Client: The starting design is an antibody Fv, a paired heavy chain (HC) and light chain (LC), aimed at a RidA family protein from Streptomyces sp. NBC_00322. Each chain is numbered sequentially from its first residue. How does the design sit on its target?
Target: MAISRTTSGPGLPTGFPFSLAAQANGICYISGMPALDADGKFIEGTFREEADRAWGAIFSIAEAAGYALDDMVFVQIVLADIGHYAEVNQWWRAQFPDVDRAPARFTFQAGALPFGAKIEIQAVVAHAQ
Starting design (HC, then LC): VH: EVQLQQSGPVLVKPGASVKISCKASGYFFSLFSMHWVRQSNGKSLEWIGRISPSRGKTSYKHNFKDKASLTVDKSSSTAYMELHSLTSEDSAVYYCARRSLDYWGQGTTLTVSS VL: QAVVTQESALTTSPGETVTLTCRSSTGAVTKKNSANWVQEKPDHLFTGLIAGTDFRIPGVPARFSGSLIGDKAALTITGAQTEDEAIYFCALDHKYIFVFGGGTKLTVL

In silico complex, binder last:
């Protein structure tokens, strides 16, 4: 089983010492993303602005690796402050209004996040079968 | 506040093409697909297609795949629908709507008359 | 191809609870072909109410709720108001392809 890696692409963050995604055994692991723009620069914002940008980076990497939103099977949401838990759930429902299309999720508070981020998102995608 | 602002009404002759715009504001444009819907004779709604703004991927209802072309301009947060080879049967009100149909544009009236 | 069926018209009174339904010709409405509810007011003013069966769009009054009842989707207005007089469309979402019902004209007298 060959390992396939996504290290670059149009509109994807660059300049990291790790792959943006790696595929093995029919499962694609996407690197954790804080609110990065396409140049790999962290953009500080409100909680929602950072969540949207982090999610946008995840989604762009997933699409570049050949996956769609419905292919998300597991998402980790890492918060700088667990006090945003209710807000992240409201935000999440806007991304996945259909519970039966939502991935499994793990949510916790970190001691700190890179760049002083408010949120970092990691995802795993897979094709059915 | 999420807003979708469409271009104004269009009157054209049969055989023409038109390009309708939908400018989005109040959210991160690349996160939500944009859908296009038409309402004929003030009653029935018909889904035309969708576009994912992040990489421009499109999907069309079968009967629109040669009629409509969807594009986006991410720098201006604007979605476009070009309609080709217009006939009087294409006269309708055309809407953009964000994924899950939560926010709608105000509609663009297209009149095709000889 | 699915045909989505709604009541053509319903009449209610201010303060009453009214339920609109949405049925698919191809089987039960579930969260896998989930219903989205949209309101049309005069001059083609379209507003999303409910997504994903039961998610109330931010800013939509709490009197609107979505659910599944048996094999149909339902939009319930608890304590209808005169301003709720409108046409209500159900759209079933299968893999981000929408199929619309014919709409229900709700009259509030």
């Amino acid at each position: 089983m060959a390992i396939s890696r996504t290290t670059s692409g149009p509109g994807l963050p660059t300049g990291f010492p790790f792959s943006l995604a790696a595929q093995a055994n029919g499962i694609c692991y996407i690197s954790g993303m804080p609110a990065l723009d396409a140049d790999g620069k962290f953009i500080e914002g409100t909680f929602r602005e950072e969540a949207d940008r982090a999610w946008g980076a995840i989604f762009s990497i997933a699409e570049a690796a050949g996956y769609a939103l419905d292919d998300m099977v597991f998402v980790q949401i890492v918060l700088a402050d667990i006090g945003h838990y209710a807000e992240v759930n409201q935000w999440w429902r806007a991304q996945f209004p259909d519970v039966d299309r939502a991935p499994a999720r793990f949510t916790f508070q970190a001691g700190a996040l890179p760049f002083g981020a408010k949120i970092e998102i990691q995802a795993v995608v897979a094709h059915a079968q | 506040e999420v807003q979708l602002q469409q271009s104004g009404p269009v009157l054209v002759k049969p055989g023409a093409s038109v390009k309708i715009s939908c400018k989005a504001s109040g959210y991160f444009f690349s996160l939500f697909s944009m859908h296009w819907v038409r309402q004929s004779n003030g009653k029935s709604l018909e889904w035309i297609g969708r576009i994912s703004p992040s990489r421009g991927k499109t999907s069309y209802k079968h009967n629109f795949k040669d009629k409509a072309s969807l594009t986006v301009d991410k720098s201006s947060s604007t979605a476009y629908m070009e309609l080709h080879s217009l006939t009087s049967e294409d006269s309708a009100v055309y809407y953009c709507a964000r994924r899950s149909l939560d926010y709608w544009g105000q509609g663009t009236t297209l009149t095709v008359s000889s | 191809q699915a045909v989505v069926t709604q009541e053509s018209a319903l009449t209610t009174s201010p303060g009453e609870t009214v339920t609109l339904t949405c049925r698919s010709s191809t089987g039960a409405v579930t969260k896998k072909n989930s219903a989205n509810w949209v309101q049309e007011k005069p001059d083609h003013l379209f507003t999303g109410l409910i997504a994903g069966t039961d998610f109330r769009i931010p800013g939509v009054p709490a009197r609107f709720s979505g659910s599944l009842i048996g094999d149909k989707a339902a939009l319930t207005i608890t304590g209808a108001q005169t301003e709720d007089e409108a046409i209500y469309f159900c759209a079933l979402d299968h893999k981000y392809i929408f199929v619309f019902g014919g709409g229900t004209k709700l009259t509030v007298l």

Consultant: It has no settled position. The modelling doesn't place it on the target with any confidence, so no contact in the starting complex can be trusted. Everything said here about structure or binding comes from computation, and none of it has been measured. The starting design serves as the current lead, and a variant replaces it only if it is predicted to bind better.

Client: The first variant makes two changes in LC: glycine in place of Lys31 in CDR-L1, and aspartate in place of Gly52 in CDR-L2. What happens?

Consultant: Predicted affinity falls, and the starting design stays the current lead. Neither it nor the variant has a reliable placement, so no contacts explain the drop. Together the changes remove one positive charge and add a negative one, but the result can't be assigned to either.

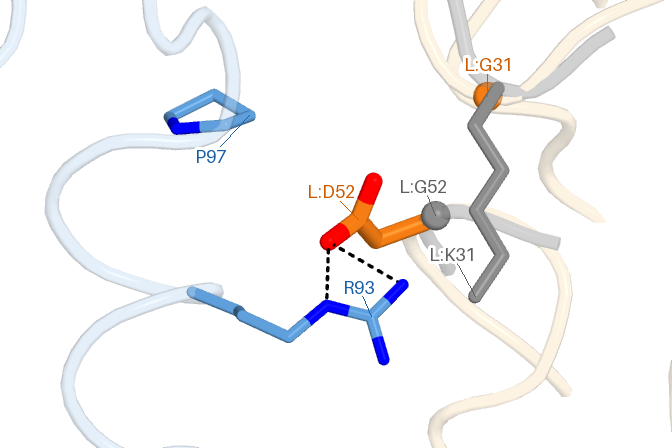
Close-up of glycine in place of LC Lys31 and aspartate in place of LC Gly52, with the old side chains gray, the new ones orange and target residues Arg93 and Pro97 blue; the old binder is laid onto the new pose. These views use one predicted model apiece and draw its polar contacts as dashes; the text counts only contacts that most of the models share.

Client: Next is aspartate in place of LC Lys95, in CDR-L3. Does reversing that charge matter?

Consultant: Predicted affinity rises, and this variant becomes the current lead. A usable pose now appears, in which LC Asp95 makes a slight contact with the target's Arg101. Lysine's old surroundings are unknown, because the earlier pose is unreliable. The likely reason is charge: a lysine near Arg101 would be repelled, and an aspartate would not.

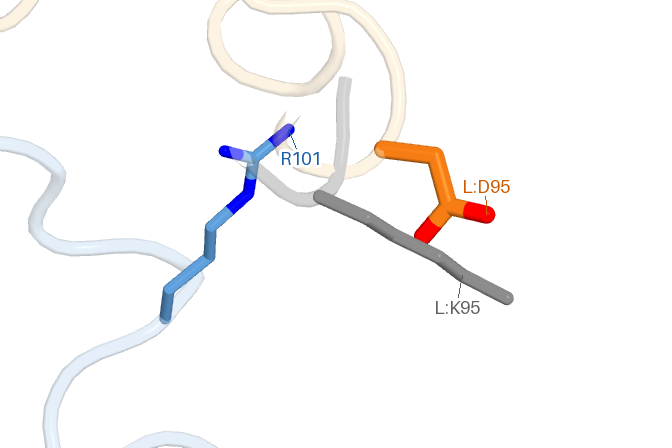
Close-up of aspartate in place of LC Lys95, with target residue Arg101 drawn.

Client: On that lead, take arginine in place of HC Ser30, in CDR-H1. What does the longer, charged side chain do?

Consultant: Predicted affinity falls, so serine stays. That is surprising from the contacts alone. Ser30 only grazes the target's Phe59, whereas Arg30 lies against Phe59 and Glu63, forms a salt bridge with Glu63 and hydrogen-bonds to Ser60. HC Arg55 also gains a salt bridge with the target's Asp71. On the other side of the ledger, the backbone of LC Asp93 loses its hydrogen bond to Arg101. The contacts don't account for the result, and they show that a new salt bridge is no guarantee of a better prediction.

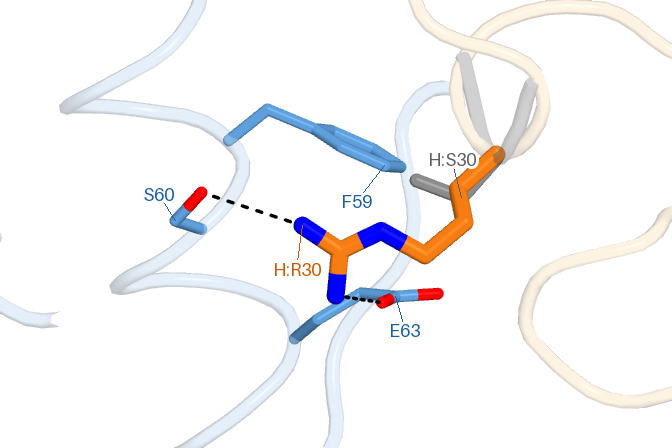
Close-up of arginine in place of HC Ser30, with target residues Phe59, Ser60 and Glu63 drawn; the old binder is laid onto the new pose.

Client: Next door in CDR-H1, methionine replaces HC Leu31, one non-polar side chain for another. How does it compare?

Consultant: Predicted affinity rises by a large margin, and the variant is the new current lead. Leu31 rests against the target's Asp52, Trp55 and Gly56. Met31 keeps Trp55 but exchanges the other two for Phe59 and Leu69, giving it a more non-polar setting. Around it, HC Ser30 now lies against Phe59 and HC Lys74 forms a salt bridge with Glu63, while the backbone hydrogen bond from LC Asp93 to Arg101 is lost. Methionine's longer non-polar side chain probably suits this greasy patch better than leucine's.

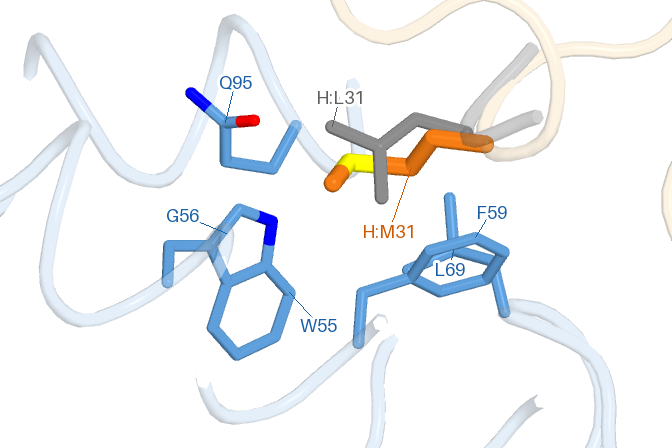
Close-up of methionine in place of HC Leu31, with target residues Trp55, Gly56, Phe59, Leu69 and Gln95 drawn; the old binder is laid onto the new pose.

Client: Still in CDR-H1, consider glutamate in place of HC Phe28. What does the prediction say?

Consultant: Predicted affinity falls, and phenylalanine is kept. In the current lead, Phe28 covers the target's Gly56, Phe59 and Ser60. Glu28 holds no lasting contact there, and HC Met31 also loses its contact with Leu69. A plausible reason is polarity: a charged side chain is a poor substitute for an aromatic ring beside Phe59.

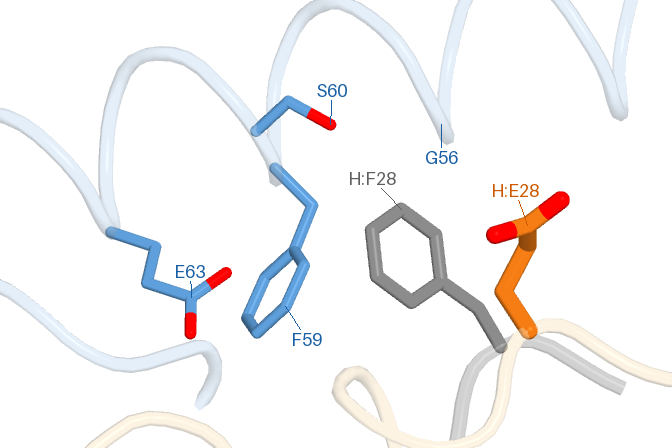
Close-up of glutamate in place of HC Phe28, with target residues Gly56, Phe59, Ser60 and Glu63 drawn.

Client: Back to CDR-L3, with two changes at once: tyrosine in place of LC His94 and asparagine in place of LC Asp95. Where does that lead?

Consultant: Predicted affinity falls, and the current lead is unchanged. His94 and Asp95 both touch the target's Arg101 lightly. Tyr94 loses that contact, while Asn95 keeps it. The lost contact points towards position 94, but it was slight to begin with, and this variant alone can't separate the two changes.

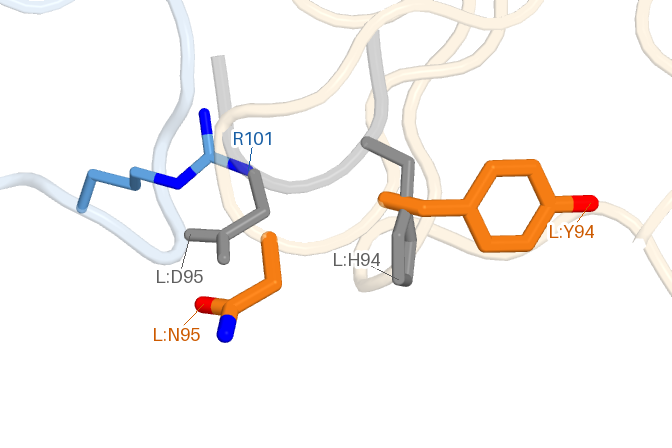
Close-up of tyrosine in place of LC His94 and asparagine in place of LC Asp95, with target residue Arg101 drawn.

Client: Another LC pair: alanine in place of Ser34 in CDR-L1, and leucine in place of Phe55 in CDR-L2. What is the effect?

Consultant: Predicted affinity falls sharply, and the confident pose disappears with it. In the current lead, Ser34 hydrogen-bonds to the target's Asp98, and Phe55 lies against Arg93 and Ala94. Alanine can't make a side-chain hydrogen bond, and leucine has no aromatic ring, so either change could do harm. Which one matters more is left open here.

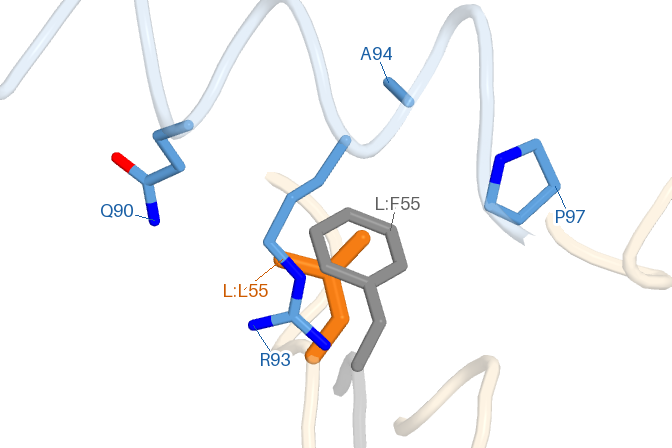
Close-up of leucine in place of LC Phe55, with target residues Gln90, Arg93, Ala94 and Pro97 drawn.

Client: Now CDR-H3, with aspartate in place of HC Arg99. What does Arg99 do, and what follows from the change?

Consultant: Predicted affinity falls sharply, and arginine stays. Arg99 forms a salt bridge with the target's Asp70, and its side chain hydrogen-bonds to the backbone of Gln95. Asp99 instead sets a negative charge close to Asp70. The binder shifts on the target: HC Ser30 and Met31 move onto Glu63, Met31 also reaches Ala68, and contacts with Phe59, Trp55 and Glu63 are lost elsewhere in HC. Repulsion between the two acids is the probable cause.

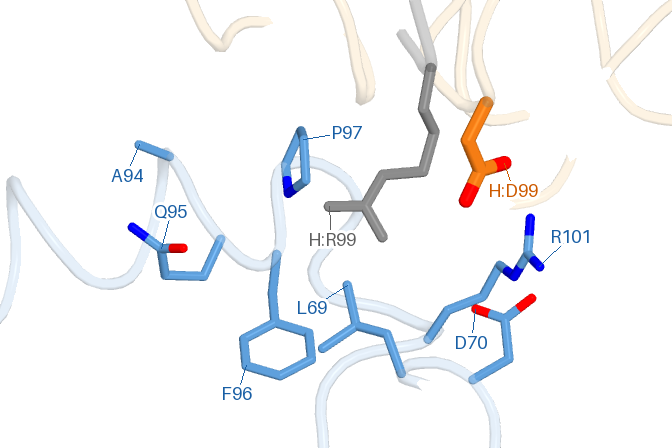
Close-up of aspartate in place of HC Arg99, with target residues Leu69, Asp70, Ala94, Gln95, Phe96, Pro97 and Arg101 drawn.

Client: In CDR-L3, isoleucine replaces LC Tyr96. Is a non-polar side chain enough there?

Consultant: Predicted affinity falls, so tyrosine remains in the current lead. Tyr96 lies across the target's Asp70 and Arg101, and Ile96 keeps only Arg101. The smaller side chain, with no ring or hydroxyl, seems less suited to bridging those two charged residues.

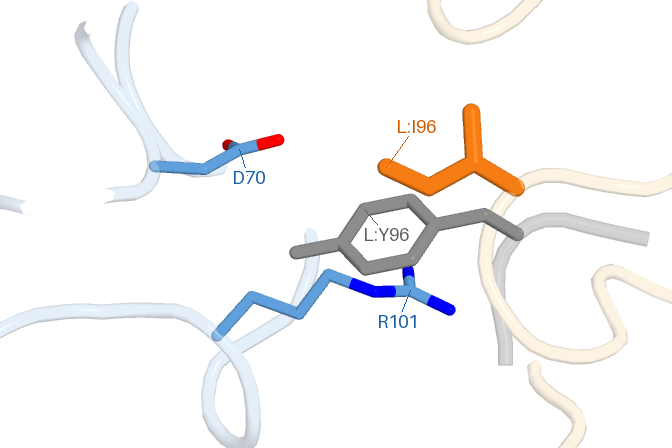
Close-up of isoleucine in place of LC Tyr96, with target residues Asp70 and Arg101 drawn.

Client: CDR-L2 next, with threonine in place of LC Asp54. It is polar but uncharged. How does it do?

Consultant: Predicted affinity falls, and aspartate is retained. Asp54 has a salt bridge with the target's Arg93, which Thr54 replaces with a hydrogen bond. LC Phe55 gains contact with Pro97, and LC Asp93 no longer crowds the like-charged Asp98, but LC Tyr96 loses Asp70. The likeliest reason is that a neutral partner holds Arg93 less well than a negative one.

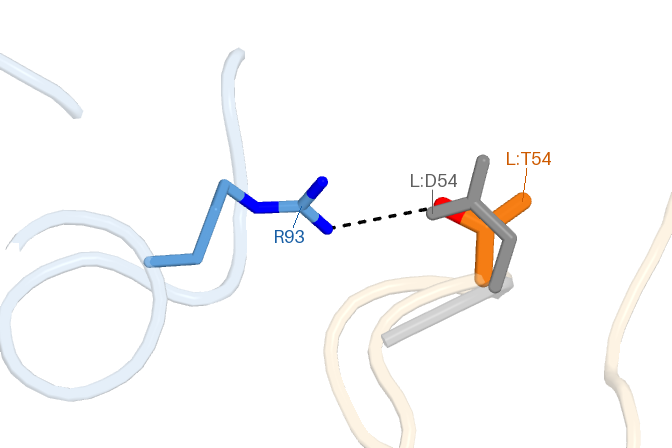
Close-up of threonine in place of LC Asp54, with target residue Arg93 drawn.

Client: Also in CDR-L2, try glutamine in place of LC Gly52. What does a side chain do at that position?

Consultant: Predicted affinity falls sharply, and the confident pose is lost. Gly52 sits close to the target's Arg93, Pro97 and Asp98, touching each only lightly. Glycine has no side chain, so the probable problem is size: glutamine may simply be too bulky for the space.

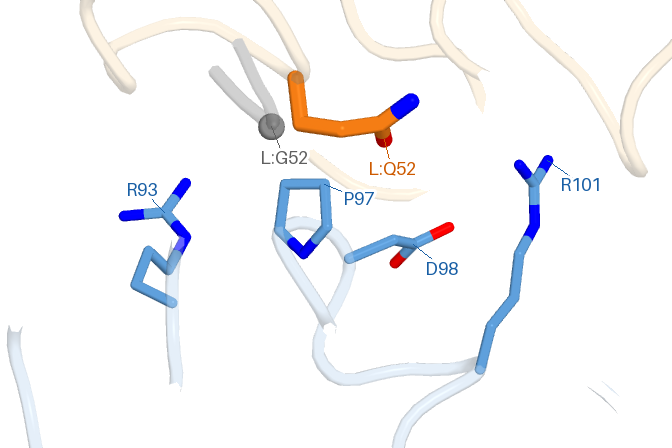
Close-up of glutamine in place of LC Gly52, with target residues Arg93, Pro97, Asp98 and Arg101 drawn.

Client: The next variant changes both chains: glutamate in place of HC Ser52 in CDR-H2, and arginine in place of LC Ile97 in CDR-L3. What is the outcome?

Consultant: Predicted affinity rises by a large margin, and the pair becomes the current lead. The direct contacts don't explain why. Ser52 has no lasting contact, and Glu52 ends up near the target's Asp71, a like charge that should be unfavorable if anything. Position 97 has no steady contact before or after. What does move is CDR-H1: HC Phe28 and Ser30 now lie against Glu63 and HC Met31 reaches Ala62, while contacts with Gly56, Phe59 and Trp55 are given up. The gain belongs to the pair, since neither change is tested alone.

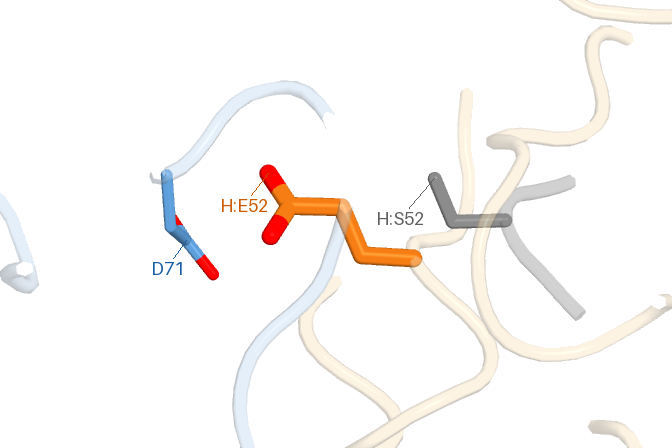
Close-up of glutamate in place of HC Ser52, with target residue Asp71 drawn.

Client: On this new lead, asparagine replaces LC Asp95, this time by itself. Does the negative charge matter?

Consultant: Predicted affinity holds steady, and the current lead keeps its aspartate. Both side chains touch the target's Arg101 only lightly. Since neutral asparagine does about as well, the benefit of replacing the original lysine may lie mostly in removing a positive charge. The result also makes tyrosine at LC position 94 the likelier culprit in the earlier pair, though that pair was judged on a different lead.

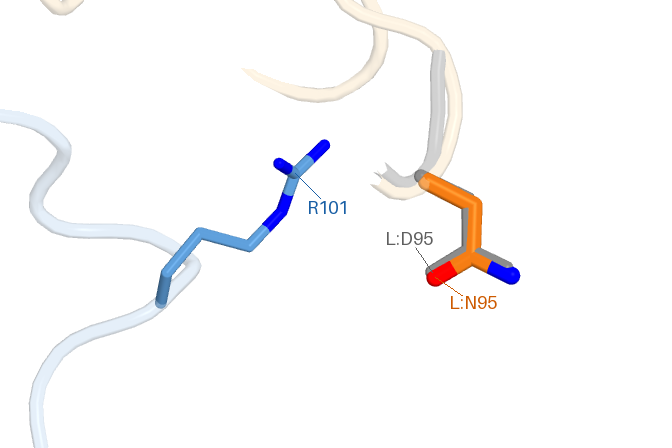
Close-up of asparagine in place of LC Asp95, with target residue Arg101 drawn.

Client: Return to LC Asp54, now with arginine in its place. What becomes of the contact with Arg93?

Consultant: It goes, and predicted affinity falls, so aspartate stays. Arg54 finds no lasting contact in place of the salt bridge. LC Lys31 gains contact with the target's Asp100, and LC Asp93 is relieved of its closeness to Asp98, but neither makes up the difference. Two positive charges facing each other probably explain the loss.

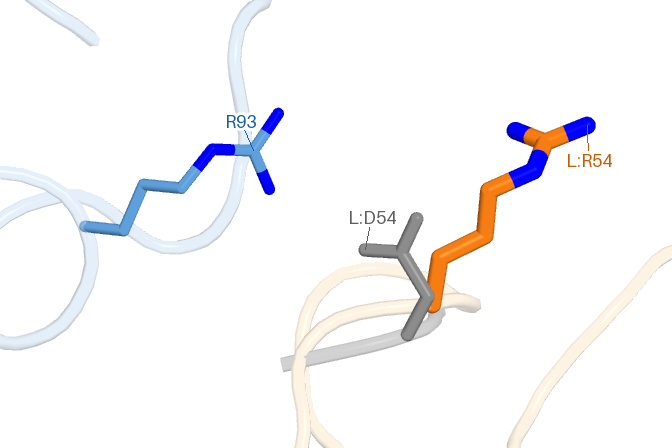
Close-up of arginine in place of LC Asp54, with target residue Arg93 drawn.

Client: And HC Arg99 again, with histidine in its place. Can a different basic residue do the job?

Consultant: Predicted affinity falls sharply, and arginine is kept. Arg99 lies against the target's Leu69 and Asp70, with its salt bridge to Asp70 and side-chain hydrogen bond to the backbone of Gln95. His99 grazes Leu69 and Asp70 and makes neither polar contact. The backbone hydrogen bond from LC Asp93 to Arg101 goes too. Histidine is shorter and usually only weakly charged, which likely leaves it unable to replace arginine.

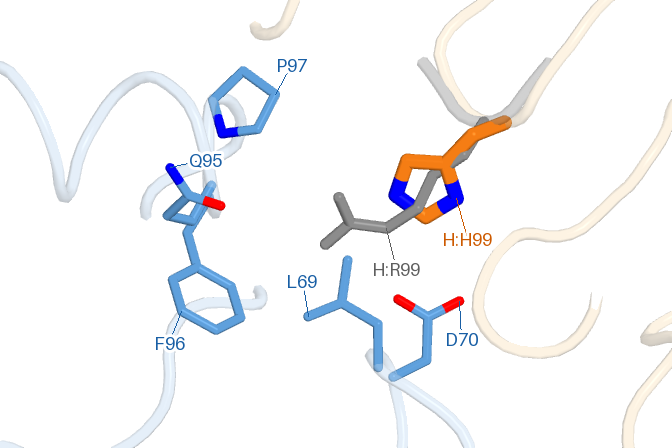
Close-up of histidine in place of HC Arg99, with target residues Leu69, Asp70, Gln95, Phe96 and Pro97 drawn.

Client: LC Phe55 now changes alone, to valine. How much does the ring count for?

Consultant: Predicted affinity is essentially level, and the current lead stands. Phe55 lies against the target's Arg93, Ala94 and Pro97. Val55 keeps Arg93 and Pro97, and LC Pro58 takes up contact with Ala94, which may be why the smaller non-polar side chain is tolerated. Some hydrogen bonds elsewhere are lost, including that of HC Ser54 to the backbone of Tyr67, without a visible penalty.

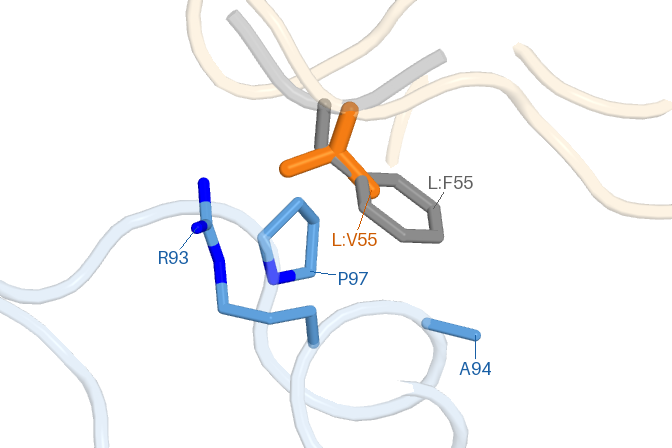
Close-up of valine in place of LC Phe55, with target residues Arg93, Ala94 and Pro97 drawn.

Client: Last, arginine in place of LC Lys31, in CDR-L1. Does it matter which basic residue sits there?

Consultant: Hardly: predicted affinity stays about where it was, and lysine remains. Lys31 lightly touches the target's Asp98 and Asp100. Arg31 comes near Arg93, a like charge, while the neighboring LC Lys32 gains contact with Asp100. Those effects may offset each other.

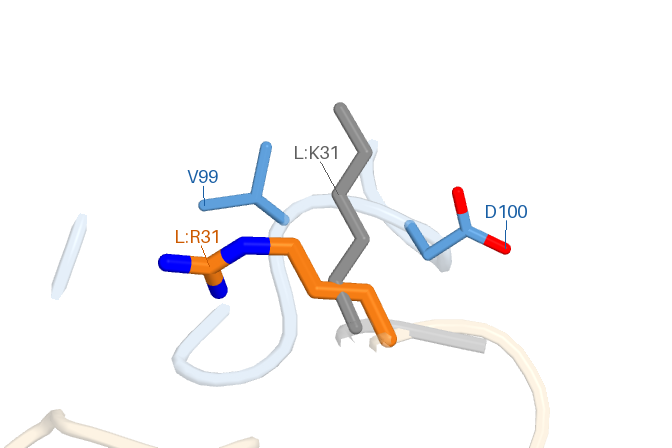
Close-up of arginine in place of LC Lys31, with target residues Val99 and Asp100 drawn.

Client: Which design finishes as the overall best?

Consultant: The one carrying HC Met31, HC Glu52, LC Asp95 and LC Arg97. Its predicted affinity is far above that of the starting design, and its modelled interface is confident.
Final design (HC, then LC): VH: EVQLQQSGPVLVKPGASVKISCKASGYFFSMFSMHWVRQSNGKSLEWIGRIEPSRGKTSYKHNFKDKASLTVDKSSSTAYMELHSLTSEDSAVYYCARRSLDYWGQGTTLTVSS VL: QAVVTQESALTTSPGETVTLTCRSSTGAVTKKNSANWVQEKPDHLFTGLIAGTDFRIPGVPARFSGSLIGDKAALTITGAQTEDEAIYFCALDHDYRFVFGGGTKLTVL

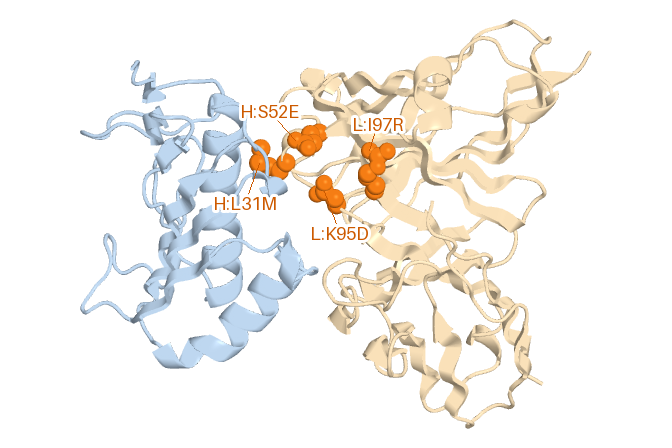
The whole final complex, with the target pale blue, the binder pale orange and the side chains that differ from the start shown as orange spheres.

Client: So what does this target want from a binder?

Consultant: The predictions favor matching three kinds of surface. The first is the non-polar patch around the target's Phe59 and Leu69, served by CDR-H1. An aromatic residue suits HC position 28, where glutamate loses out, and methionine is preferred to leucine at position 31. HC Phe32 also lies against Phe59 and Leu69, though no variant tests it.

The second is charge. Asp70 calls for arginine at HC position 99, since both aspartate and histidine cost a great deal there. Arg93 calls for an acid at LC position 54, where threonine and arginine both fall short. Near Arg101, LC position 95 does better with aspartate than with lysine, and asparagine serves about as well. LC Tyr96, spanning Asp70 and Arg101, is preferred to isoleucine.

The third is the close-fitting region by Arg93, Pro97 and Asp98. Glycine is favored at LC position 52, because glutamine there costs the pose; aspartate was tried only alongside another change, before any pose was reliable. LC position 55 accepts phenylalanine or valine. LC Ser34 hydrogen-bonds to Asp98 and is worth keeping, though its replacement was tested only together with a change at 55.

What to avoid is a like charge facing Asp70 or Arg93, a charged residue in place of HC Phe28, and bulk at LC position 52. Two cautions remain. Arginine at HC position 30 gains a salt bridge yet is predicted to do worse, so added contacts alone are a weak guide. And the large gain from HC Glu52 with LC Arg97 has no clear explanation, so it is better treated as a pair to separate and test than as a rule.